Editing a nanobody against a rhodanese domain-containing protein

The target was a rhodanese domain-containing protein from Pseudomonadota, or possibly one domain of it: MELSFEERVAEAKAQVSAVSPHEASQTRQSNPEVLFIDPRDAESIEKTTGIIPGALNVALSTLSSEEDNALPNELADRTRSIIAACQGGPMGALAAYALKKRGYENVRFMDGGTQAWLEAGFETVR

The starting binder was a nanobody, numbered here sequentially along its chain: QVQLQESGGGLVQAGGSLRLSCAASGSSVSGYAMGWYRQAPGKQREFVAISYGGGAVYAGSVKGRFTISRDNAKNTVYLQMNSLEPEDTAVYYCNVEYGDEQYWGQGTQVTVSA

Predicted complex (target, then binder):
Amino acid sequence: MELSFEERVAEAKAQVSAVSPHEASQTRQSNPEVLFIDPRDAESIEKTTGIIPGALNVALSTLSSEEDNALPNELADRTRSIIAACQGGPMGALAAYALKKRGYENVRFMDGGTQAWLEAGFETVR
Amino acid sequence: QVQLQESGGGLVQAGGSLRLSCAASGSSVSGYAMGWYRQAPGKQREFVAISYGGGAVYAGSVKGRFTISRDNAKNTVYLQMNSLEPEDTAVYYCNVEYGDEQYWGQGTQVTVSA
Repeated sequence: MELSFEERVAEAKAQVSAVSPHEASQTRQSNPEVLFIDPRDAESIEKTTGIIPGALNVALSTLSSEEDNALPNELADRTRSIIAACQGGPMGALAAYALKKRGYENVRFMDGGTQAWLEAGFETVR
Repeated sequence: QVQLQESGGGLVQAGGSLRLSCAASGSSVSGYAMGWYRQAPGKQREFVAISYGGGAVYAGSVKGRFTISRDNAKNTVYLQMNSLEPEDTAVYYCNVEYGDEQYWGQGTQVTVSA
């Protein structure tokens, strides 16, 4: 059985928790070890929102790979708290779920993505 | 691969309304984040609205006046623009993040006269 993109996003959202931009900001203030990740390509980041400061840009395809050595060193610790943010949320949910399936226990996604982060008054960088 | 074609732009008097359409072809865009951006001459491209499945985000300057919506059967996203003001004048671009790539339409001109 092959799920549509919309069905995959719904499945991901049923399995991983969302955070608001304000909750994500507060989480990073109280836990500086939290890692923001952004699964978009560089062009999307540059032409739309920019990237949340300190976020790791890592492709969704890399996060979905079954090979452990494909992941960046920043993701080596599977107990690390991780918040995924894309432009608007769907790819962030998929990214978080991909990591959860690889055994990461503390993964969430930002509801409304980096665009909602900007509209809440927080900054991005290019 | 996805191609996007905007339509519905034009000249309208202040206070008027327009509905922009963005038709996608090549693949279904259902469930993907799709948005509208605009660019006035000499200015940077500016966010207008994004639809991301169960919700939407709007720029503060258009909130309450603009509504983004979708018709998945037609593979199309819409921007209903009400209470238009001269500062809404711009080329409006449709955008989708599809896989790891960004797709943009060619743009449609909206001109709001005083």

The site combined helical target residues, including F5, E6, T48, P90, M91, Q115 and E119, with loop residues such as R40, Q87, G88 and G112. The binder met it with all three CDR loops and with framework residues Y37, F47 and W104. All structures and binding outcomes here were in silico predictions, with candidates judged by a model's interface score. Each candidate was built from and compared with the best design so far, called the reference.

1. The binder edits A56S, E97D, Y98R and E101D were strongly disfavored by the calculation. In the reference, E97 of CDR3 lay against target R40, Q87 and M91 and formed a salt bridge with R40, while the other edited positions made little contact. Aspartate keeps the charge but has less reach, which may have mattered. The candidate had no reliable pose in which to check this.

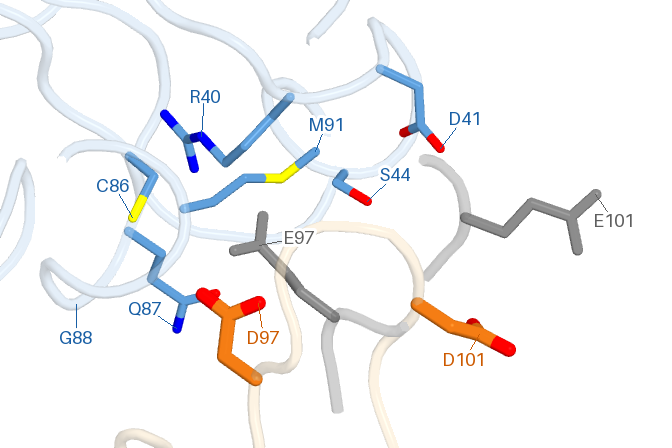
E97D and E101D near target R40, D41, S44 and Q87, with old side chains gray, new ones orange and target residues blue. Throughout, dashed lines are the polar contacts of just the one model drawn; a bond that most other predictions lack is treated as absent in the text.

2. Y32S with Y98L was superior by the score. In CDR1, Y32 had rested against target F5, whereas the small serine only grazed F5 and P90. In CDR3, leucine reached F5 where Y98 had made no lasting contact. The pair seemed to hand this aromatic ring from one loop to a nonpolar side chain on another. Both edits entered the reference.

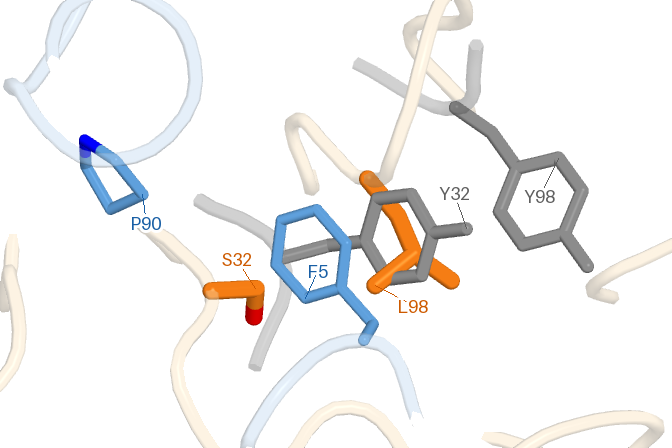
Y32S and Y98L beside target F5 and P90.

3. S30Y, A59K, L98K and Q102S together proved far inferior by the score, and the model could not place the binder with confidence. Lysine put a charge where L98 had met target F5, and serine shortened Q102, which had touched S44 and hydrogen-bonded to Q87. Either change, or the added bulk beside target E6 at position 30, could have contributed.

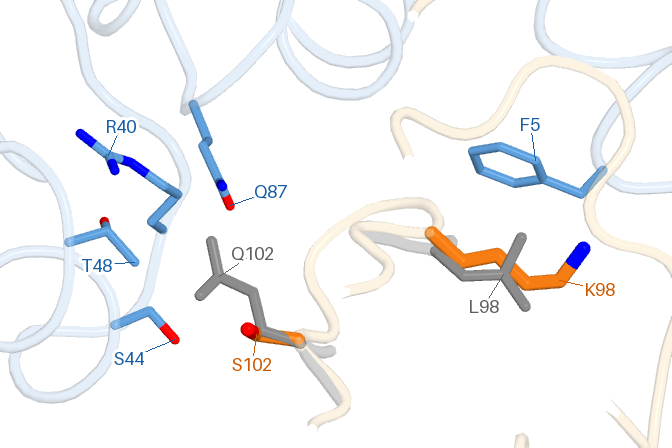
Q102S and L98K laid onto the earlier pose, with target F5, S44 and Q87.

4. The calculation favored S30N, Y52H, A56S and G99M. N30 stayed against target E6, the smaller ring of H52 in CDR2 kept the contacts with G88, D111 and G112, and position 56 remained free of steady contact. Methionine settled against F5, which G99 had only brushed, although binder I50 lost its contact with Q115. Extra nonpolar packing was a plausible source of the gain, but it was not tested alone. All four edits were kept.

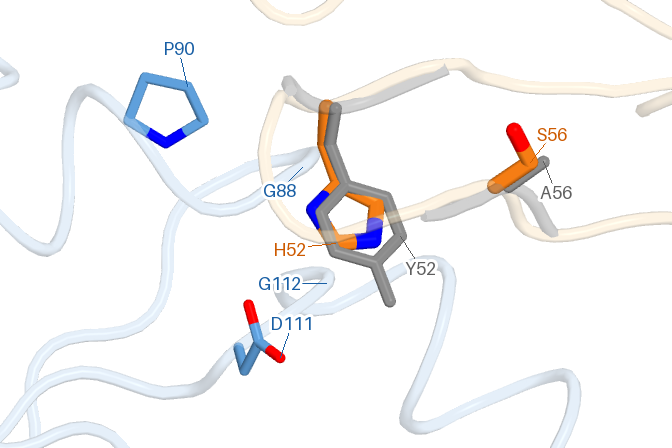
Y52H and A56S, with target G88, P90, D111 and G112.

5. G54S with E97N was heavily disfavored and gave no dependable pose. E97 had fitted against target R40, C86, Q87 and M91, with a hydrogen bond to the Q87 backbone. Asparagine is shorter and neutral, so it probably suited this spot beside an arginine less well. Serine also added a side chain near target K13 and D111, leaving the cause uncertain.

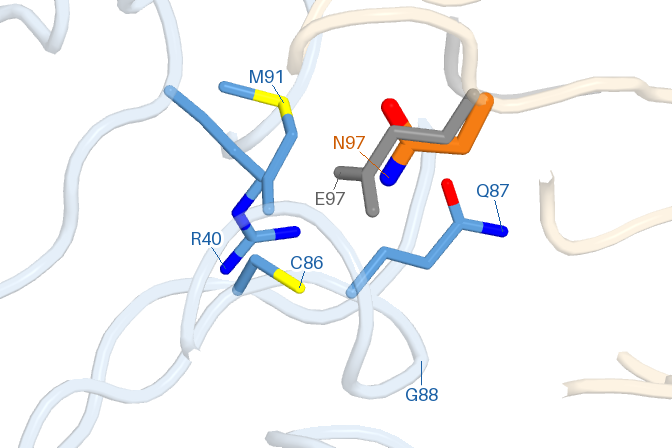
E97N laid onto the earlier pose, among target R40, C86, Q87, G88 and M91.

6. N30S, G55Q, L98Y and M99G made a far inferior candidate. Binder L98 and M99 had both lain against target F5, and the edits restored starting residues that had scarcely engaged it. Loss of that packing might explain why no convincing pose emerged, though the changes at 30 and 55 could also have played a part.

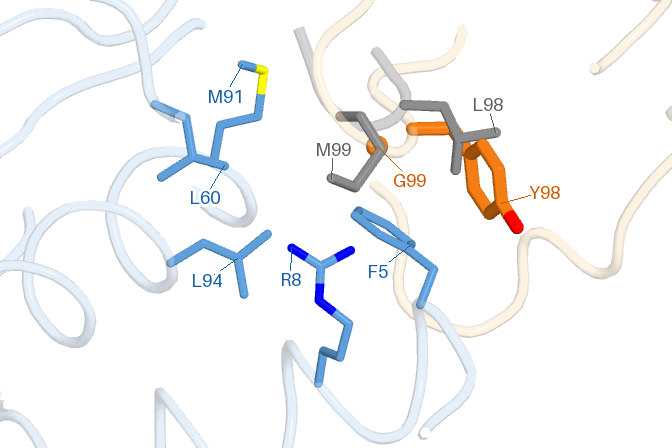
M99G and L98Y, with target F5, R8, L60, M91 and L94.

7. The calculation strongly disfavored S32Y with M99G, and the pose became uncertain. Glycine removed the methionine side chain from target F5, while tyrosine returned a large ring to the space beside it. Both residues had been present in the starting design, so their effect apparently depended on context. Y32 may have competed with L98 for room.

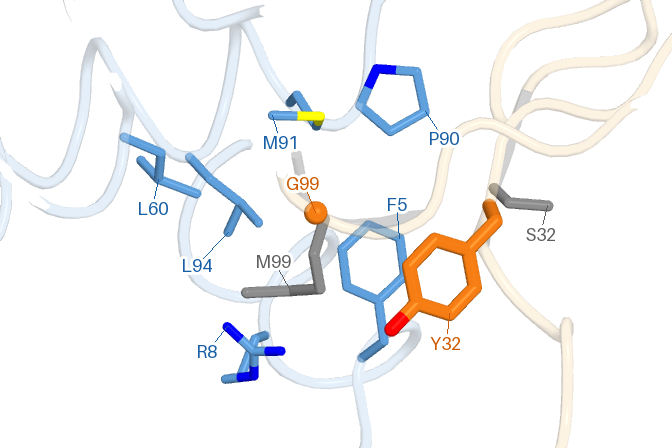
M99G and S32Y near target F5, P90 and M91.

8. A33K, H52W, M99V and Q102A were much inferior by the score, with no trustworthy placement. Binder A33 and H52 had sat close against the target surface around G88, where lysine and tryptophan were probably too large. Valine also shortened the reach toward F5, and alanine could not supply Q102's hydrogen bond to Q87.

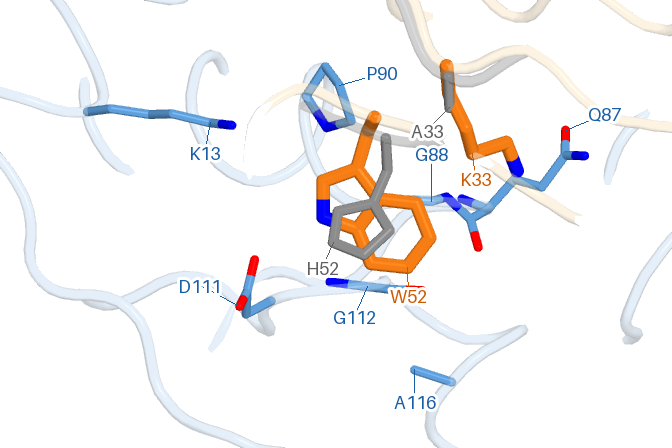
H52W and A33K laid onto the earlier pose, with target G88, P90, D111 and G112.

9. N95L, E97S, M99W and Q102L were sharply disfavored. Binder N95, E97 and Q102 had each hydrogen-bonded to target Q87. Leucine side chains cannot do this and serine has little reach, while tryptophan added rigid bulk beside F5. Dismantling the polar network was a likely cause, though no pose was firm enough to show it.

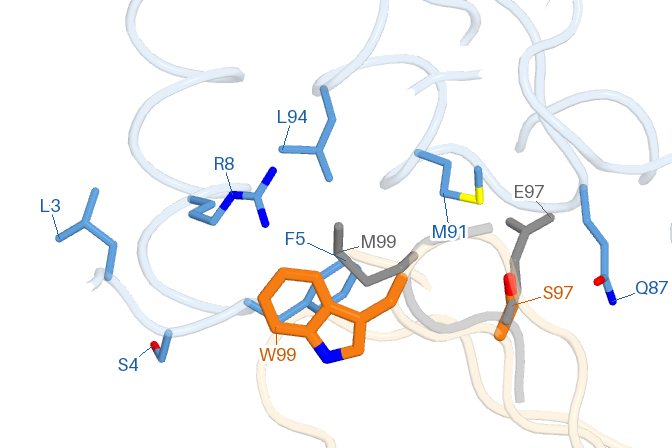
E97S and M99W laid onto the earlier pose, with target F5, R8, Q87 and M91.

10. By the score, S32P with L98A was far inferior, and the binder found no settled position. Alanine trimmed away most of the side chain that had met target F5. Proline, replacing a serine at the edge of F5 and P90, may also have distorted CDR1.

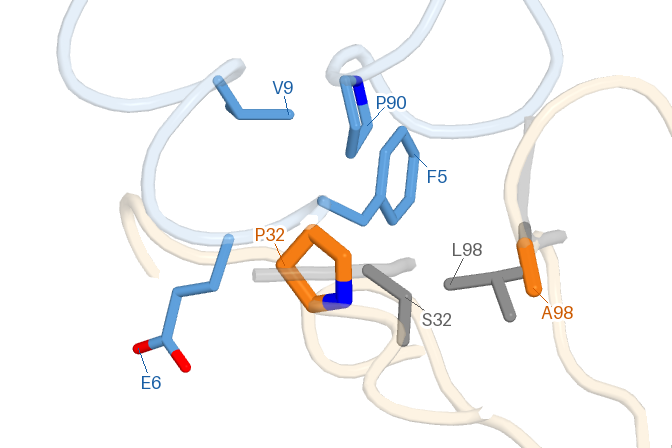
S32P and L98A near target F5, E6, V9 and P90.

11. G31A and S32T were strongly disfavored by the calculation, again without a reliable pose. Each added just a methyl group to a CDR1 residue in light contact with target F5 and P90. Those contacts did not explain so large an effect. The loop may have needed the space, or a backbone shape that glycine allows.

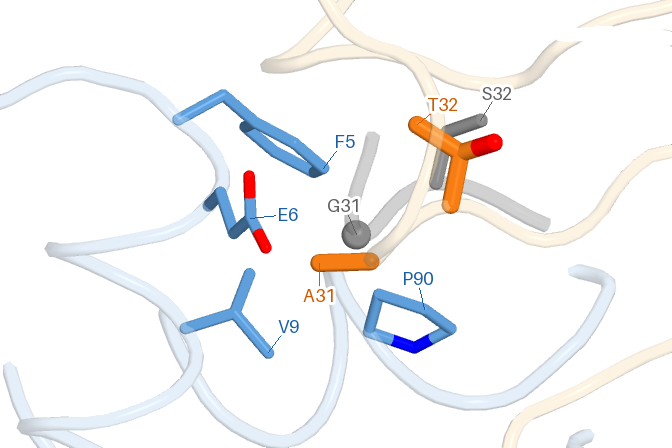
G31A and S32T facing target F5, E6, V9 and P90.

12. Y58F with D100N was about level with the reference by the score. Binder position 58 skimmed target E119 with or without its hydroxyl. Neutral N100 brushed more of the surface around D41 and M91 than aspartate had, but made no firm contact. Neither edit was retained.

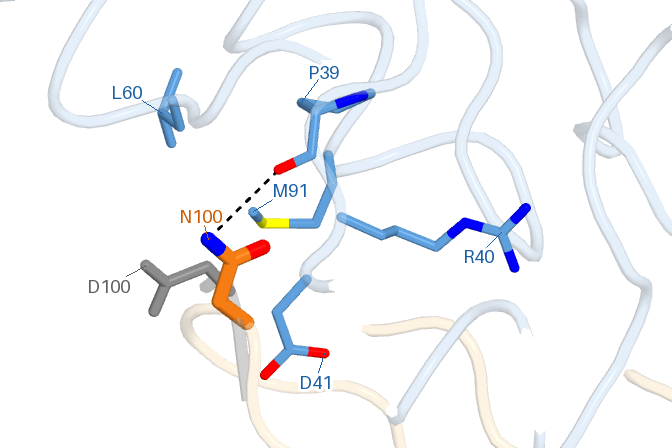
D100N near target P39, R40, D41, L60 and M91.

13. Y58K and A59Y yielded a much inferior candidate whose pose was unresolved. Both CDR2 positions had been only lightly in touch with target E119. Lysine might have paired with that glutamate, but no benefit appeared, and the earlier contacts gave no clear reason for the loss.

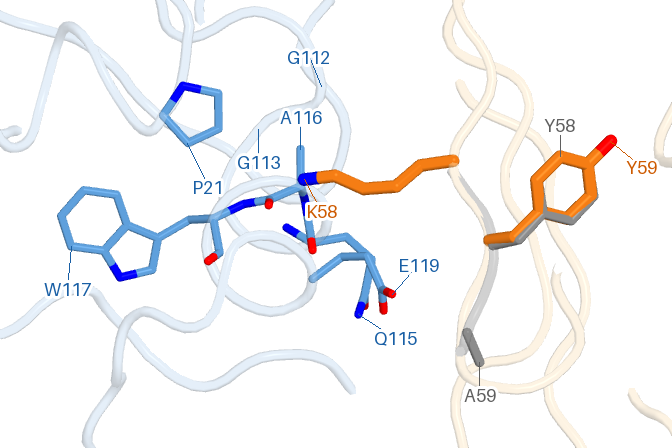
Y58K and A59Y laid onto the earlier pose, with target Q115, A116 and E119.

14. Y58L with L98M was favored by the calculation. Binder L58 remained at the fringe of target E119, and M98 lay against F5 as leucine had. The flexible, nonpolar methionine may have fitted the ring better, though the contacts were essentially unchanged. This candidate became the reference.

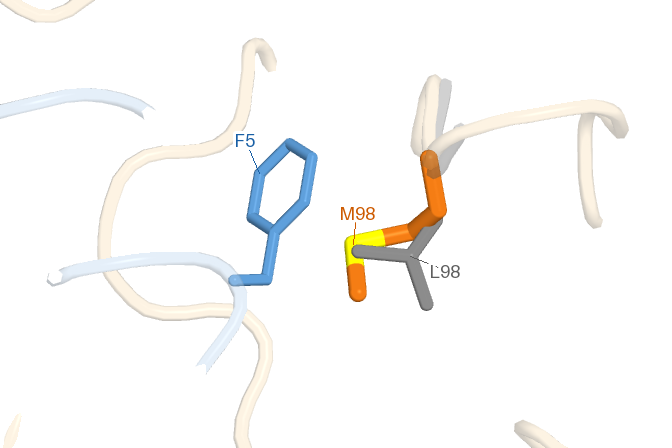
L98M beside target F5.

15. N30T and N95F were far inferior by the score. The binder shifted, and T30 left target E6 for a slight contact with E43. F95 made no stable contact, having lost asparagine's hydrogen bond to Q87. Binder F47 also parted from E119, and I50 from Q87. Putting a large nonpolar ring in place of a polar partner for Q87 could have driven the shift.

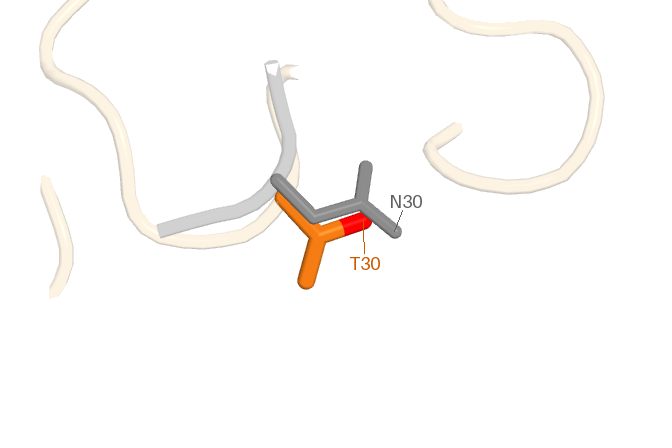
N30T, with the old binder laid onto the new pose and no target residue close enough to draw.

16. L58Y with E101G came out superior by the score. The restored tyrosine still only grazed target E119, and G101 edged up to D41, where glutamate had made no lasting contact. Binder M99 gained packing against L60 and L94, and H52 against G88, although E97 lost a hydrogen bond to the G88 backbone. Glycine may have let CDR3 settle, or removed a repulsion with D41. Both edits were carried forward.

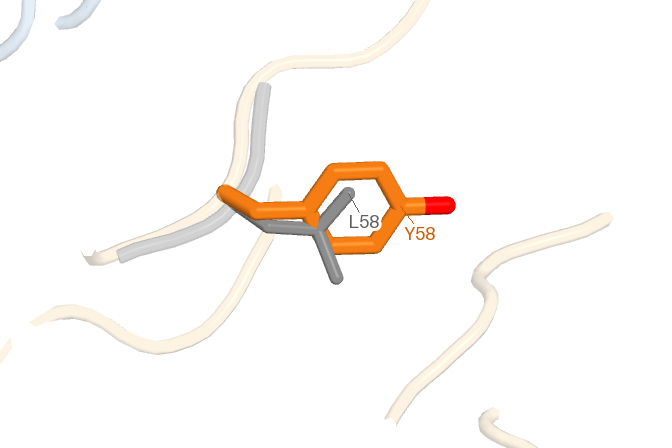
L58Y, with no target residue close enough to draw.

17. The calculation heavily disfavored G54D, Y58I, M98N and G101A. Polar N98 kept only a faint contact with target F5, D54 and A101 lost the light contacts of the glycines, and I58 stayed marginal. Binder S32 also lost its packing on F5, H52 on D111 and M99 on L60. Added hydrogen bonds to E119 and the G88 backbone did not compensate, suggesting that the nonpolar packing mattered more.

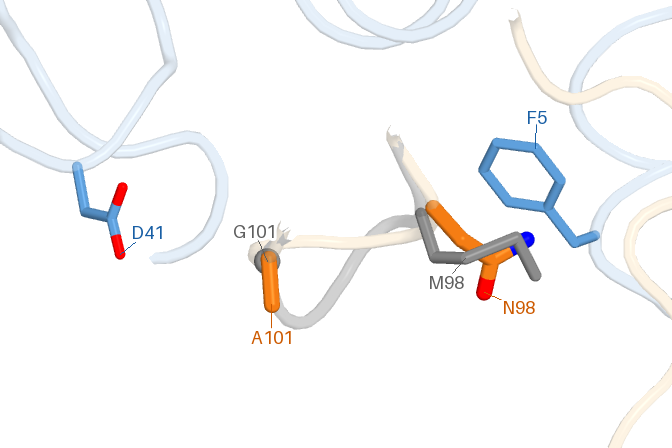
M98N and G101A, with target F5 and D41.

18. N30L with G31N was inferior by the score. L30 stayed against target E6, N31 met E6 and V9 and hydrogen-bonded to the E6 backbone, and binder S28 gained a hydrogen bond to E6. Elsewhere, however, H52 lost contact with G88 and E97 with R40. The closer fit of CDR1 seemed to come at the expense of the central interface, and the reference stood.

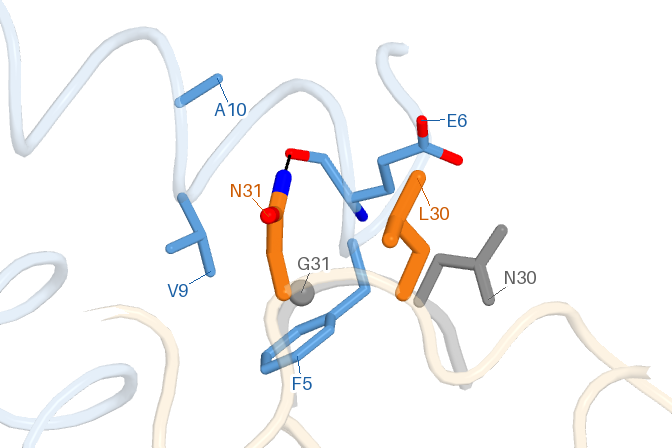
G31N and N30L beside target F5, E6, V9 and A10.

The best design overall was candidate 16, which carried S30N, Y32S, Y52H, A56S, Y98M, G99M and E101G. It was far superior to the start by the score and had a confidently predicted interface. Its sequence was: QVQLQESGGGLVQAGGSLRLSCAASGSSVNGSAMGWYRQAPGKQREFVAISHGGGSVYAGSVKGRFTISRDNAKNTVYLQMNSLEPEDTAVYYCNVEMMDGQYWGQGTQVTVSA

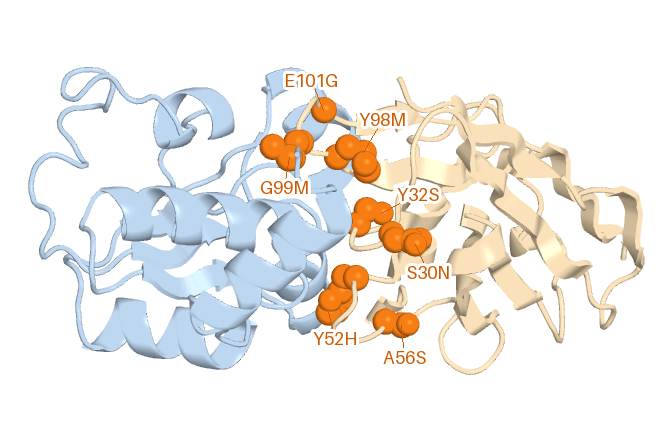
The final complex, with the target pale blue, the binder pale orange and side chains that differ from the start as orange spheres.

For this target, the predictions favored a polar center beside a nonpolar patch. At the center, binder Y37, N95, E97 and Q102 hydrogen-bonded to target Q87, with the long, acidic E97 also lying against R40. At the patch, flexible nonpolar methionines at binder 98 and 99 covered F5, and M99 extended to R8, L60 and L94. Small residues at binder 31 to 33, histidine at 52 and glycine at 101 accompanied the best fit, while F47, I50, V57 and W104 supplied further packing.

The predictions disfavored candidates that shortened E97, removed the polar partners of Q87, put small or polar residues at 98, or added bulk at binder 31 to 33. Because edits always came in groups, each of these preferences remained an inference.